# Nanobody mutations against a 2Fe-2S ferredoxin-type protein

The target is a 2Fe-2S ferredoxin-type domain-containing protein from Alphaproteobacteria.

Target sequence: MVWIEFVTPSGDVRRVEASEGESLMQAAVRHQVEGIEAACGGSMSCGTCHAWISEPWSAALPQPEEGERSILDFGVHIRPQSRLTCQIQVSAALDGARIEVPPSQS

Starting nanobody, numbered sequentially along the chain: QVQLQESGGGLVQAGGSLRLSCAASGSSFEIVAAGWYRQAPGKQRELVAAINSLEYTIYANSVKGRFTISRDNAANTVYLQMNSLKPEDTAVYYCNVHVRRGYGPTDEYWGQGTQVTVSS

Predicted complex (target, then binder):
């Protein structure tokens, strides 16, 4: 099990238990983390699972692929640490990670 | 609060080694993640190495194979072993820790920095 710390748009901190192998989006949705909309259910067609991955955990992730990058390019609140959480698999490398949810997805 | 004491920096010839230490002290806490960053004059601070509570490690490409990060949880201390040092490793090195107390949110702390100078 891996522990993830989501910081919601309201500033609340949600510490959730995530399973290795599920996506970061799935963990957020299952625990009802505010601000992760996941409108397309993780199919990478909508961009509503956007979050900012704090260092040092962002450096543990593979670079976003072209498709993810393209969707992020049209998003709001985009930062260098922006990722689509549906594209991030929970692993032991993410234990203790701080994940910040942007104020809006659109 | 958590206090960080960095040590181990200094002047060394190219090819030499240094070991940086970052000792965390304070009220009961757990280090969730820690790392070393460096900043050379006129450059942005960059991540050098990081380690989480499960001892997964991350290294900048420029230091892979030469630097090793480790932690001693009993001493609340994080180490950076730097081997095969090059002049381009010259920078101020900063310890960074993320700590948790009980069920509270994590807090981030930074060391004051320690100078590492590698002469050719």
């Amino acid at each position: 099990m891996v522990w993830i710390e989501f910081v919601t748009p309201s500033g609340d901190v949600r510490r959730v238990e995530a399973s290795e192998g599920e996506s970061l989006m799935q963990a957020a949705v299952r625990h009802q983390v505010e601000g992760i909309e996941a409108a397309c259910g993780g199919s990478m067609s909508c961009g509503t699972c956007h979050a900012w991955i704090s260092e040092p955990w962002s450096a543990a992730l593979p670079q976003p692929e072209e498709g993810e990058r393209s969707i992020l390019d049209f998003g709001v609140h985009i930062r260098p640490q922006s990722r689509l959480t549906c594209q991030i698999q929970v692993s032991a490398a993410l234990d203790g990670a701080r994940i910040e949810v942007p104020p809006s997805q659109s | 609060q958590v206090q960080l004491q960095e040590s181990g920096g200094g002047l060394v010839q190219a090819g030499g080694s240094l070991r940086l230490s970052c000792a965390a002290s304070g009220s009961s806490f757990e280090i969730v993640a820690a790392g070393w960053y460096r900043q050379a004059p006129g450059k942005q601070r960059e991540l050098v190495a990081a380690i989480n509570s499960l001892e997964y490690t991350i290294y900048a490409n420029s230091v892979k194979g030469r630097f090793t990060i480790s932690r001693d949880n009993a001493a609340n201390t994080v180490y950076l072993q730097m081997n095969s040092l090059k002049p381009e490793d010259t920078a101020v090195y900063y310890c960074n820790v993320h700590v948790r107390r009980g069920y509270g949110p994590t807090d981030e702390y930074w060391g004051q920095g320690t100078q590492v100078t590698v002469s050719s």

All structures and binding effects here are computed predictions that would need to be confirmed by experiment.

## Step 1: T106S

Thr106 in the nanobody's CDR3 packs against target Glu5 and hydrogen-bonds to it through both backbone and side chain. What does the mutation T106S do?

Predicted binding is improved, and this design becomes the parent for the next step. Ser106 keeps both bonds to Glu5 and adds bonds to target Arg98. A small hydroxyl side chain may fit well between these charged strand residues.

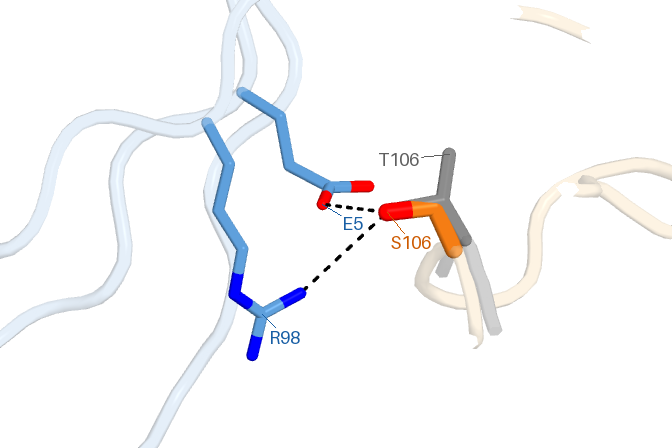
T106S beside target Glu5 and Arg98, with the old side chain in gray, the new one in orange and target residues in blue. Each close-up shows one of several predicted models, with close polar atoms joined by dashes; the description keeps to bonds found in a majority of the models.

## Step 2: E55D and Y103E

Neither Glu55 in CDR2 nor Tyr103 in CDR3 has a steady contact with the target. How does the nanobody fare with E55D and Y103E?

It ranks better, and both mutations are carried forward. Glu103 forms a salt bridge with target Arg15, while Asp55 stays out of contact and nanobody Tyr37 loses its hydrogen bond to the target's own Glu55. The new charge pair is a plausible cause, though neither mutation is tested alone.

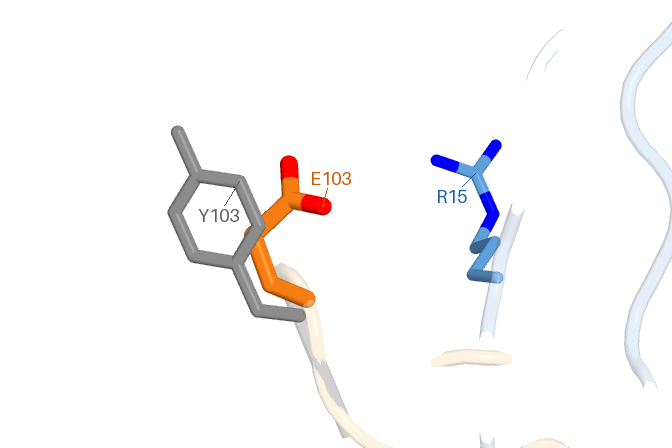
Y103E with target Arg15.

## Step 3: S53G and S106P

Ser53 in CDR2 hydrogen-bonds to target Asp95, and Ser106 in CDR3 to target Glu5. What follows from combining S53G and S106P?

Predicted affinity decreases sharply, so the parent stays. The variant has no reliably modelled binding position. Glycine lacks a hydroxyl, and proline lacks both a hydroxyl and a backbone NH, so either could undo a polar anchor.

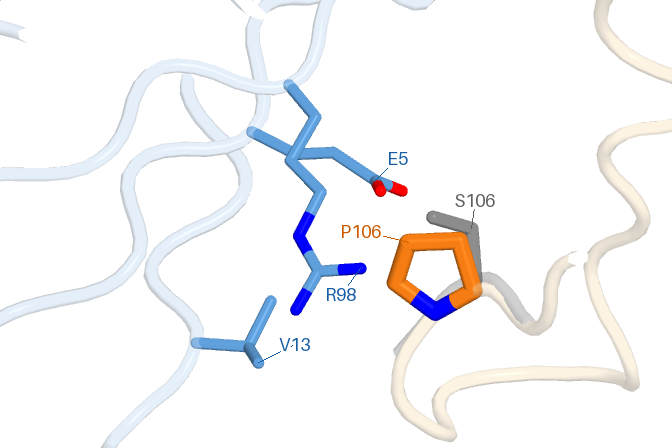
S106P with target Glu5, Val13 and Arg98.

## Step 4: L54Q

Leu54 in CDR2 rests against target Ala92 and Asp95. What is the effect of a polar side chain here, through L54Q?

Predicted binding is essentially unchanged, and leucine is kept. Gln54 touches the same two residues and adds a hydrogen bond to the backbone of target Met1. That bond may only repay the cost of drawing an amide out of water.

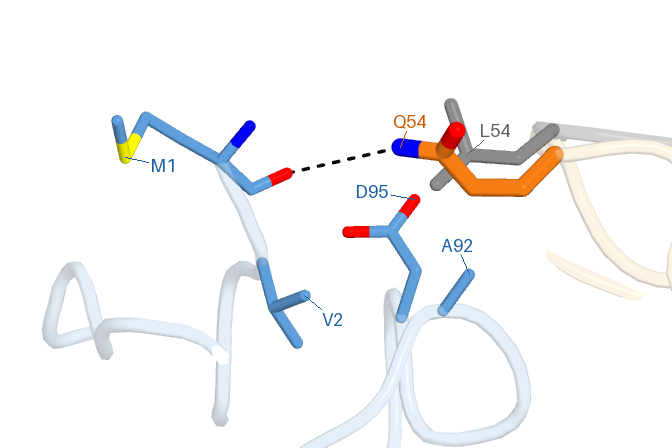
L54Q among target Met1, Val2, Ala92 and Asp95.

## Step 5: G104E

Gly104 in CDR3 just brushes target Glu5. What happens when G104E gives it an acidic side chain?

The variant ranks level with the parent and is not adopted. Glu104 also only grazes Glu5, so its charge probably sits too far out to matter.

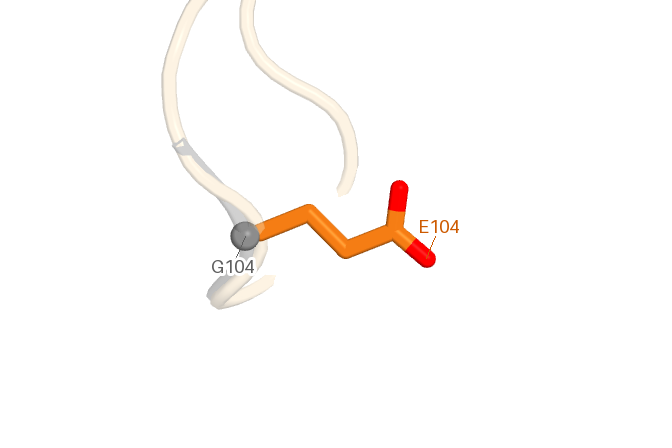
G104E, with no target residue close enough to be drawn.

## Step 6: I58R and R100H

Ile58 in CDR2 packs on the target's helical Ala59 and Ala60. Arg100 in CDR3 lies against target Arg15, despite their like charges. How do I58R and R100H fare together?

The pair is computed to be strongly unfavorable and is dropped. No dependable complex emerges. A long, charged arginine seems a poor match for two alanine methyl groups, but the histidine could also contribute.

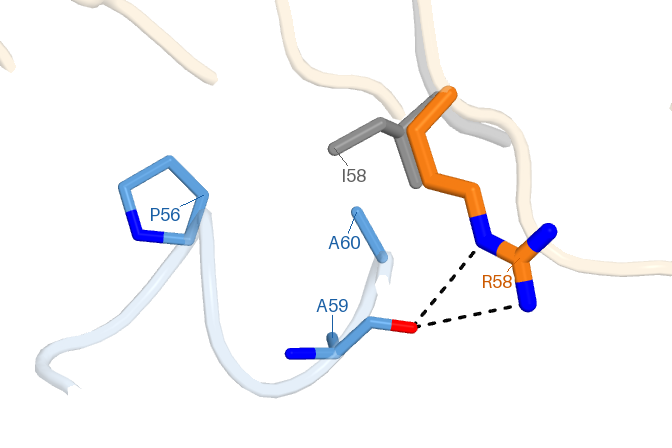
I58R with target Pro56, Ala59 and Ala60.

## Step 7: S53H

The hydroxyl of nanobody Ser53 bonds to Asp95 in a target loop. What does S53H do to this contact and to the design?

Predicted affinity is lower, and serine stays. His53 still hydrogen-bonds to Asp95, so the contacts alone do not explain the decline. The ring may be harder to accommodate than a small hydroxyl.

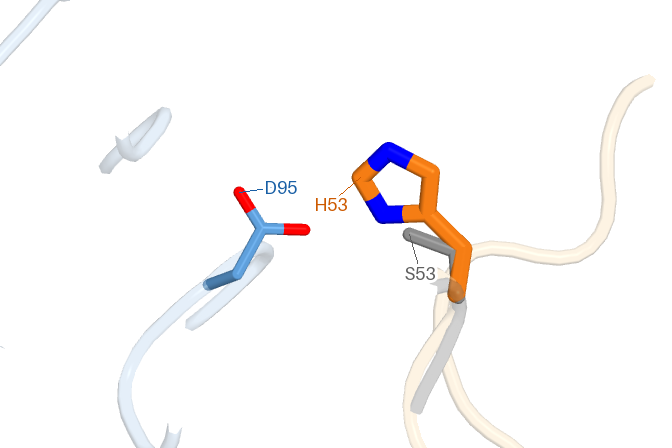
S53H next to target Asp95.

## Step 8: P105Y

Pro105 in CDR3 sits on Val13 in a target strand. How does the larger side chain of P105Y compare?

It ranks worse than the parent, which is retained. Yet Tyr105 touches more of the target, packing on Glu5, Val13 and Arg15 and hydrogen-bonding to the Val13 backbone. Proline's restraint on the loop's shape may be worth more than these additions.

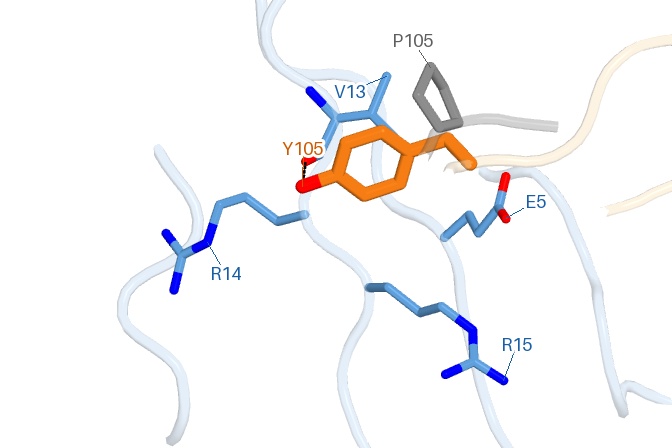
P105Y with target Glu5, Val13, Arg14 and Arg15.

## Step 9: V32A

In the parent, Val32 of CDR1 makes only glancing contact with target Gly96. What comes of shortening it with V32A?

Predicted binding is greatly reduced, and the mutation is discarded. Ala32 has no steady target contact, but losing so light a touch hardly accounts for the drop. Valine may also support the shape of the nanobody's binding loops.

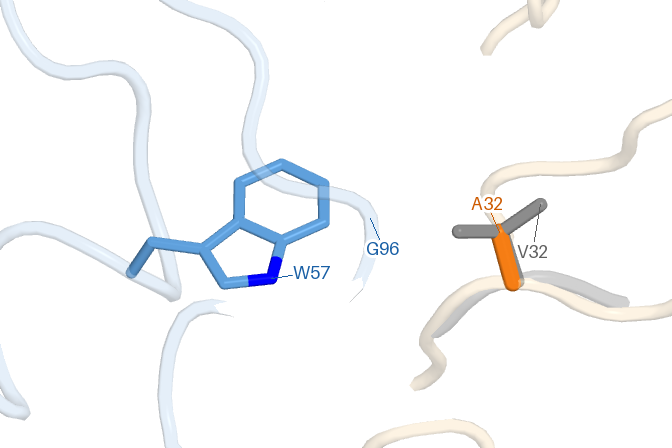
V32A near target Trp57 and Gly96.

## Step 10: S106D

Nanobody Ser106 holds target Glu5 through backbone and side-chain hydrogen bonds. What does a negative charge do here, with S106D?

Predicted affinity is about the same, so Ser106 remains. Asp106 keeps the backbone bond and forms a salt bridge with target Arg15, which also gains a bond from the backbone of nanobody Gly104. However, the aspartate packs against the like-charged Glu5 and no longer bonds to it through its side chain. Gains and costs appear to cancel.

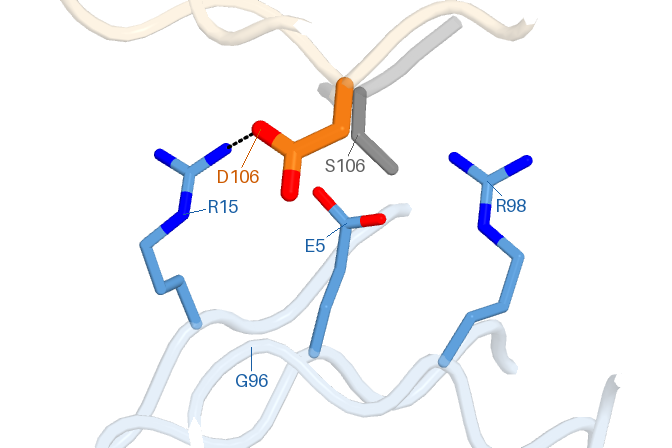
S106D among target Glu5, Arg15, Gly96 and Arg98.

## Step 11: Y56F and S106T

Tyr56 in CDR2 packs on target Ala93, while Ser106 bonds to target Glu5. What results from Y56F together with S106T, which restores the starting threonine?

Predicted affinity decreases, and neither mutation is kept. Phe56 still rests on Ala93, Thr106 bonds to target Glu5 and Arg98, and nanobody Arg45 gains a salt bridge with target Glu55. These contacts do not explain the loss. It agrees with the preference for serine in step 1, though threonine evidently can reach Arg98 too, and the missing tyrosine hydroxyl may also matter.

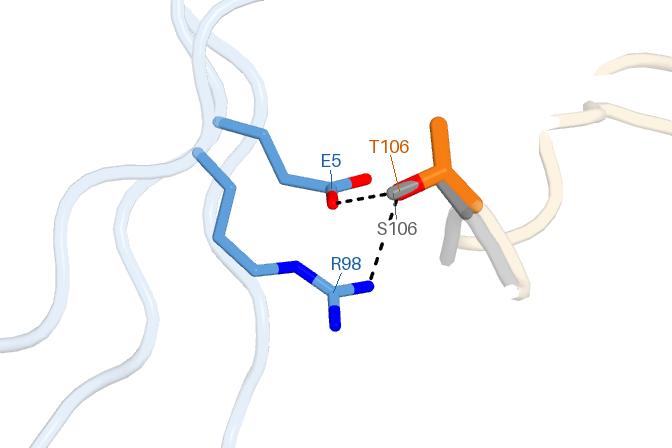
S106T with target Glu5 and Arg98.

## Step 12: P105V and S106W

The CDR3 neighbors Pro105 and Ser106 contact target Val13 and Glu5, respectively. How does the loop respond to P105V plus S106W?

The variant ranks far worse and is set aside. Its placement on the target is uncertain. Valine could loosen the loop, and tryptophan could crowd the space beside Glu5, but their effects cannot be separated.

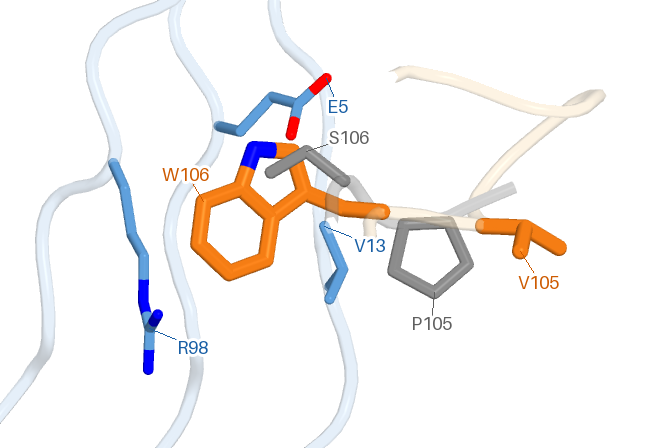
P105V and S106W with target Glu5, Val13 and Arg98.

## Step 13: H98K and E103Y

In CDR3, His98 packs on target Trp57 and Glu103 pairs with target Arg15. What is the outcome of H98K with E103Y?

Predicted affinity is much lower, leaving the parent in place. No convincing bound arrangement is found. Lysine removes a ring from beside Trp57 and tyrosine cannot form the salt bridge, so both are possible causes.

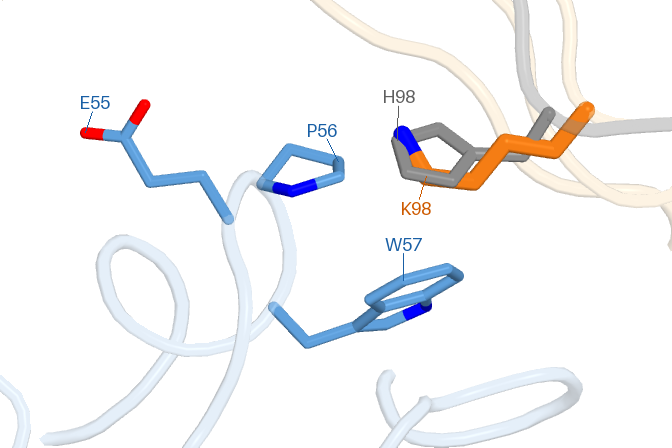
H98K beside target Glu55, Pro56 and Trp57.

## Step 14: I58V and S106K

Nanobody Ile58 covers target Ala59 and Ala60, and Ser106 bonds to target Glu5. What do I58V and S106K do in combination?

Predicted binding is sharply reduced, and both are rejected. The model cannot place this nanobody with confidence. Valine may cover the alanines less fully, while lysine, although opposite in charge to Glu5, would lie near target Arg15 and Arg98.

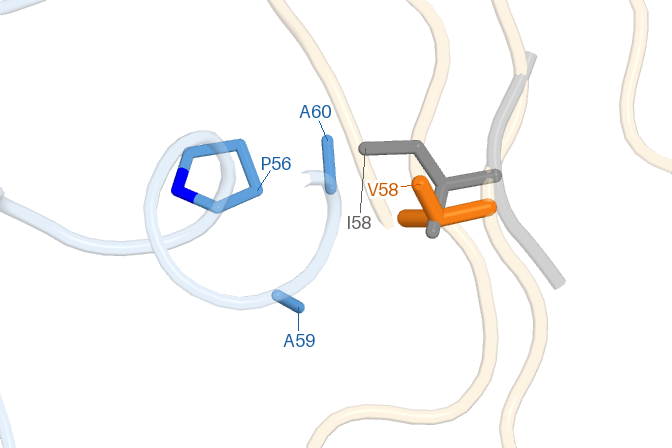
I58V with target Pro56, Ala59 and Ala60.

## Step 15: S53F

Ser53 in CDR2 donates a hydrogen bond to target Asp95. What happens with the mutation S53F?

It is computed to be highly unfavorable, so serine is again retained. No trustworthy binding geometry results. Phenylalanine is bulky and cannot make the bond, which may explain why it fares worse than histidine, a ring that can.

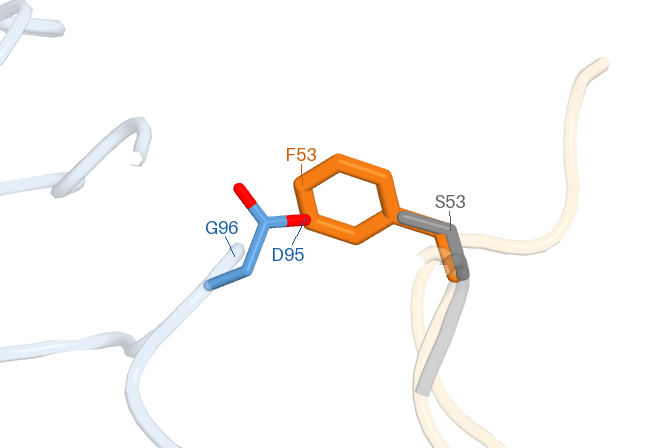
S53F laid onto the parent's pose, with target Asp95 and Gly96.

## Step 16: I58L

Nanobody Ile58 lies on target Ala59 and Ala60. How does its isomer perform, in I58L?

Predicted affinity is lower, and isoleucine stays. Leu58 packs on the same alanines, so the contacts offer no clear reason. Isoleucine's branching close to the backbone may better suit the local shape.

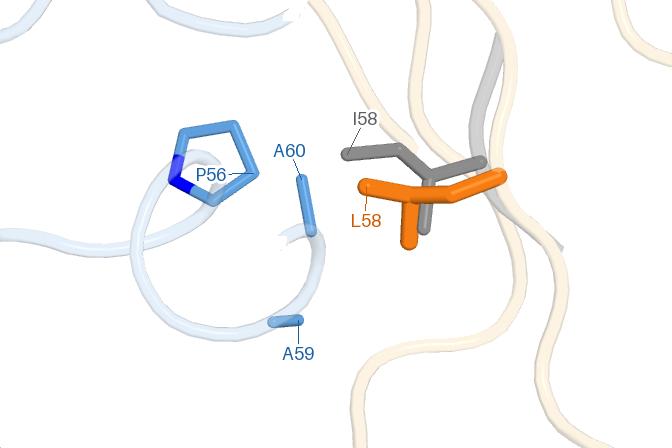
I58L against target Pro56, Ala59 and Ala60.

## Step 17: H98W

His98 in CDR3 packs against the target's helical Trp57. What does the larger ring of H98W do?

Predicted affinity increases, and this variant becomes the parent. Nanobody Trp98 keeps the Trp57 contact, adds packing on target Arg98 and hydrogen-bonds to the backbone of target Glu55. The indole probably suits the site because it offers both a broad flat face and an NH donor.

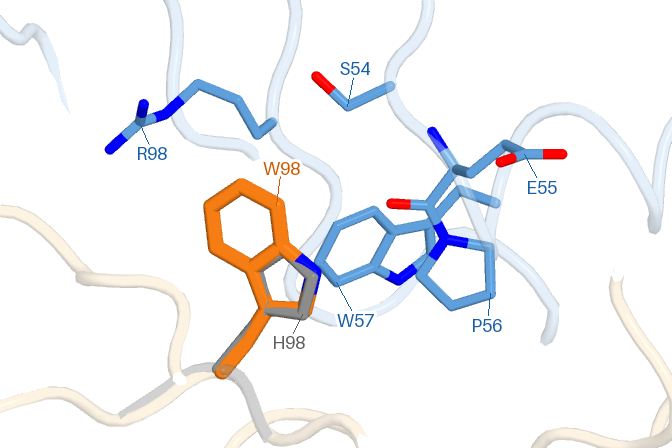
H98W among target Ser54, Glu55, Pro56, Trp57 and Arg98.

## Step 18: R100Y

Arg100 in CDR3 packs on target Arg15, bringing two positive charges together. What is the effect of R100Y?

Predicted binding is effectively unchanged, and arginine is kept. Tyr100 packs on Arg15 without the repulsion, but nanobody Val32 loses its packing on target Gly96, and Ser106 its hydrogen bond to target Arg98. These losses may offset any benefit.

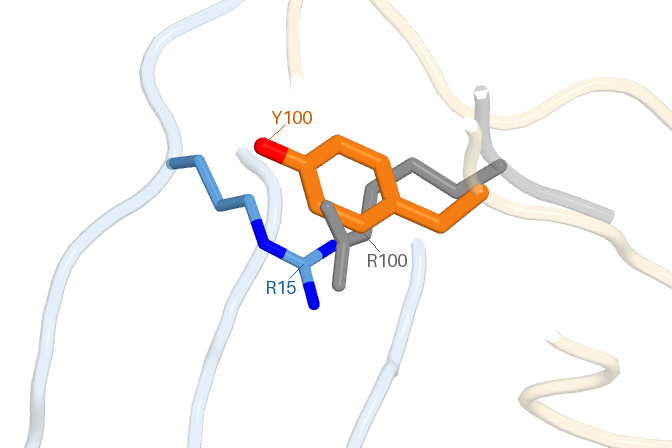
R100Y beside target Arg15.

## The final design

The best design comes from step 17 and carries E55D, H98W, Y103E and T106S. It ranks far better than the starting nanobody, and its interface is predicted with confidence.

Final sequence: QVQLQESGGGLVQAGGSLRLSCAASGSSFEIVAAGWYRQAPGKQRELVAAINSLDYTIYANSVKGRFTISRDNAANTVYLQMNSLKPEDTAVYYCNVWVRRGEGPSDEYWGQGTQVTVSS

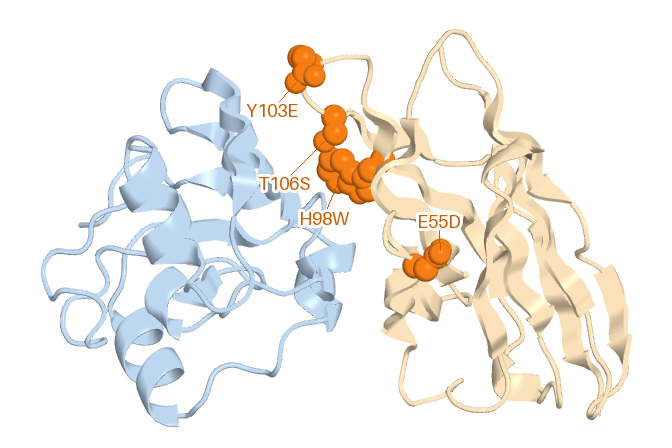
The final complex, with the target in pale blue, the nanobody in pale orange and side chains that differ from the start as orange spheres.

## What this target wants from a binder

On the target's helical patch, the predictions favor closely fitted nonpolar and aromatic side chains. Nanobody Trp98 meets target Trp57, and Ile58 covers target Ala59 and Ala60, where even leucine ranks worse. Nanobody Ala33, Leu47, Ala50 and Tyr56 supply further packing, and Asn52 bonds to the backbone of target Ala92, though none of these is tested alone.

At the target's charged residues, the predictions favor small hydroxyls: Ser53 for Asp95, and Ser106 for Glu5 and Arg98. An acidic residue at nanobody position 103 complements target Arg15, although its benefit is seen only alongside E55D. Val32 and Pro105 are worth keeping, perhaps because they shape the loops.

Nanobody positions 54, 100 and 104 each tolerate the one replacement tested alone, without predicted gain. The predictions argue against rings at position 53, shrinking Val32, and assuming that extra contacts must raise affinity. Proline, tryptophan and lysine at position 106 also call for caution, though each appears only together with a second mutation.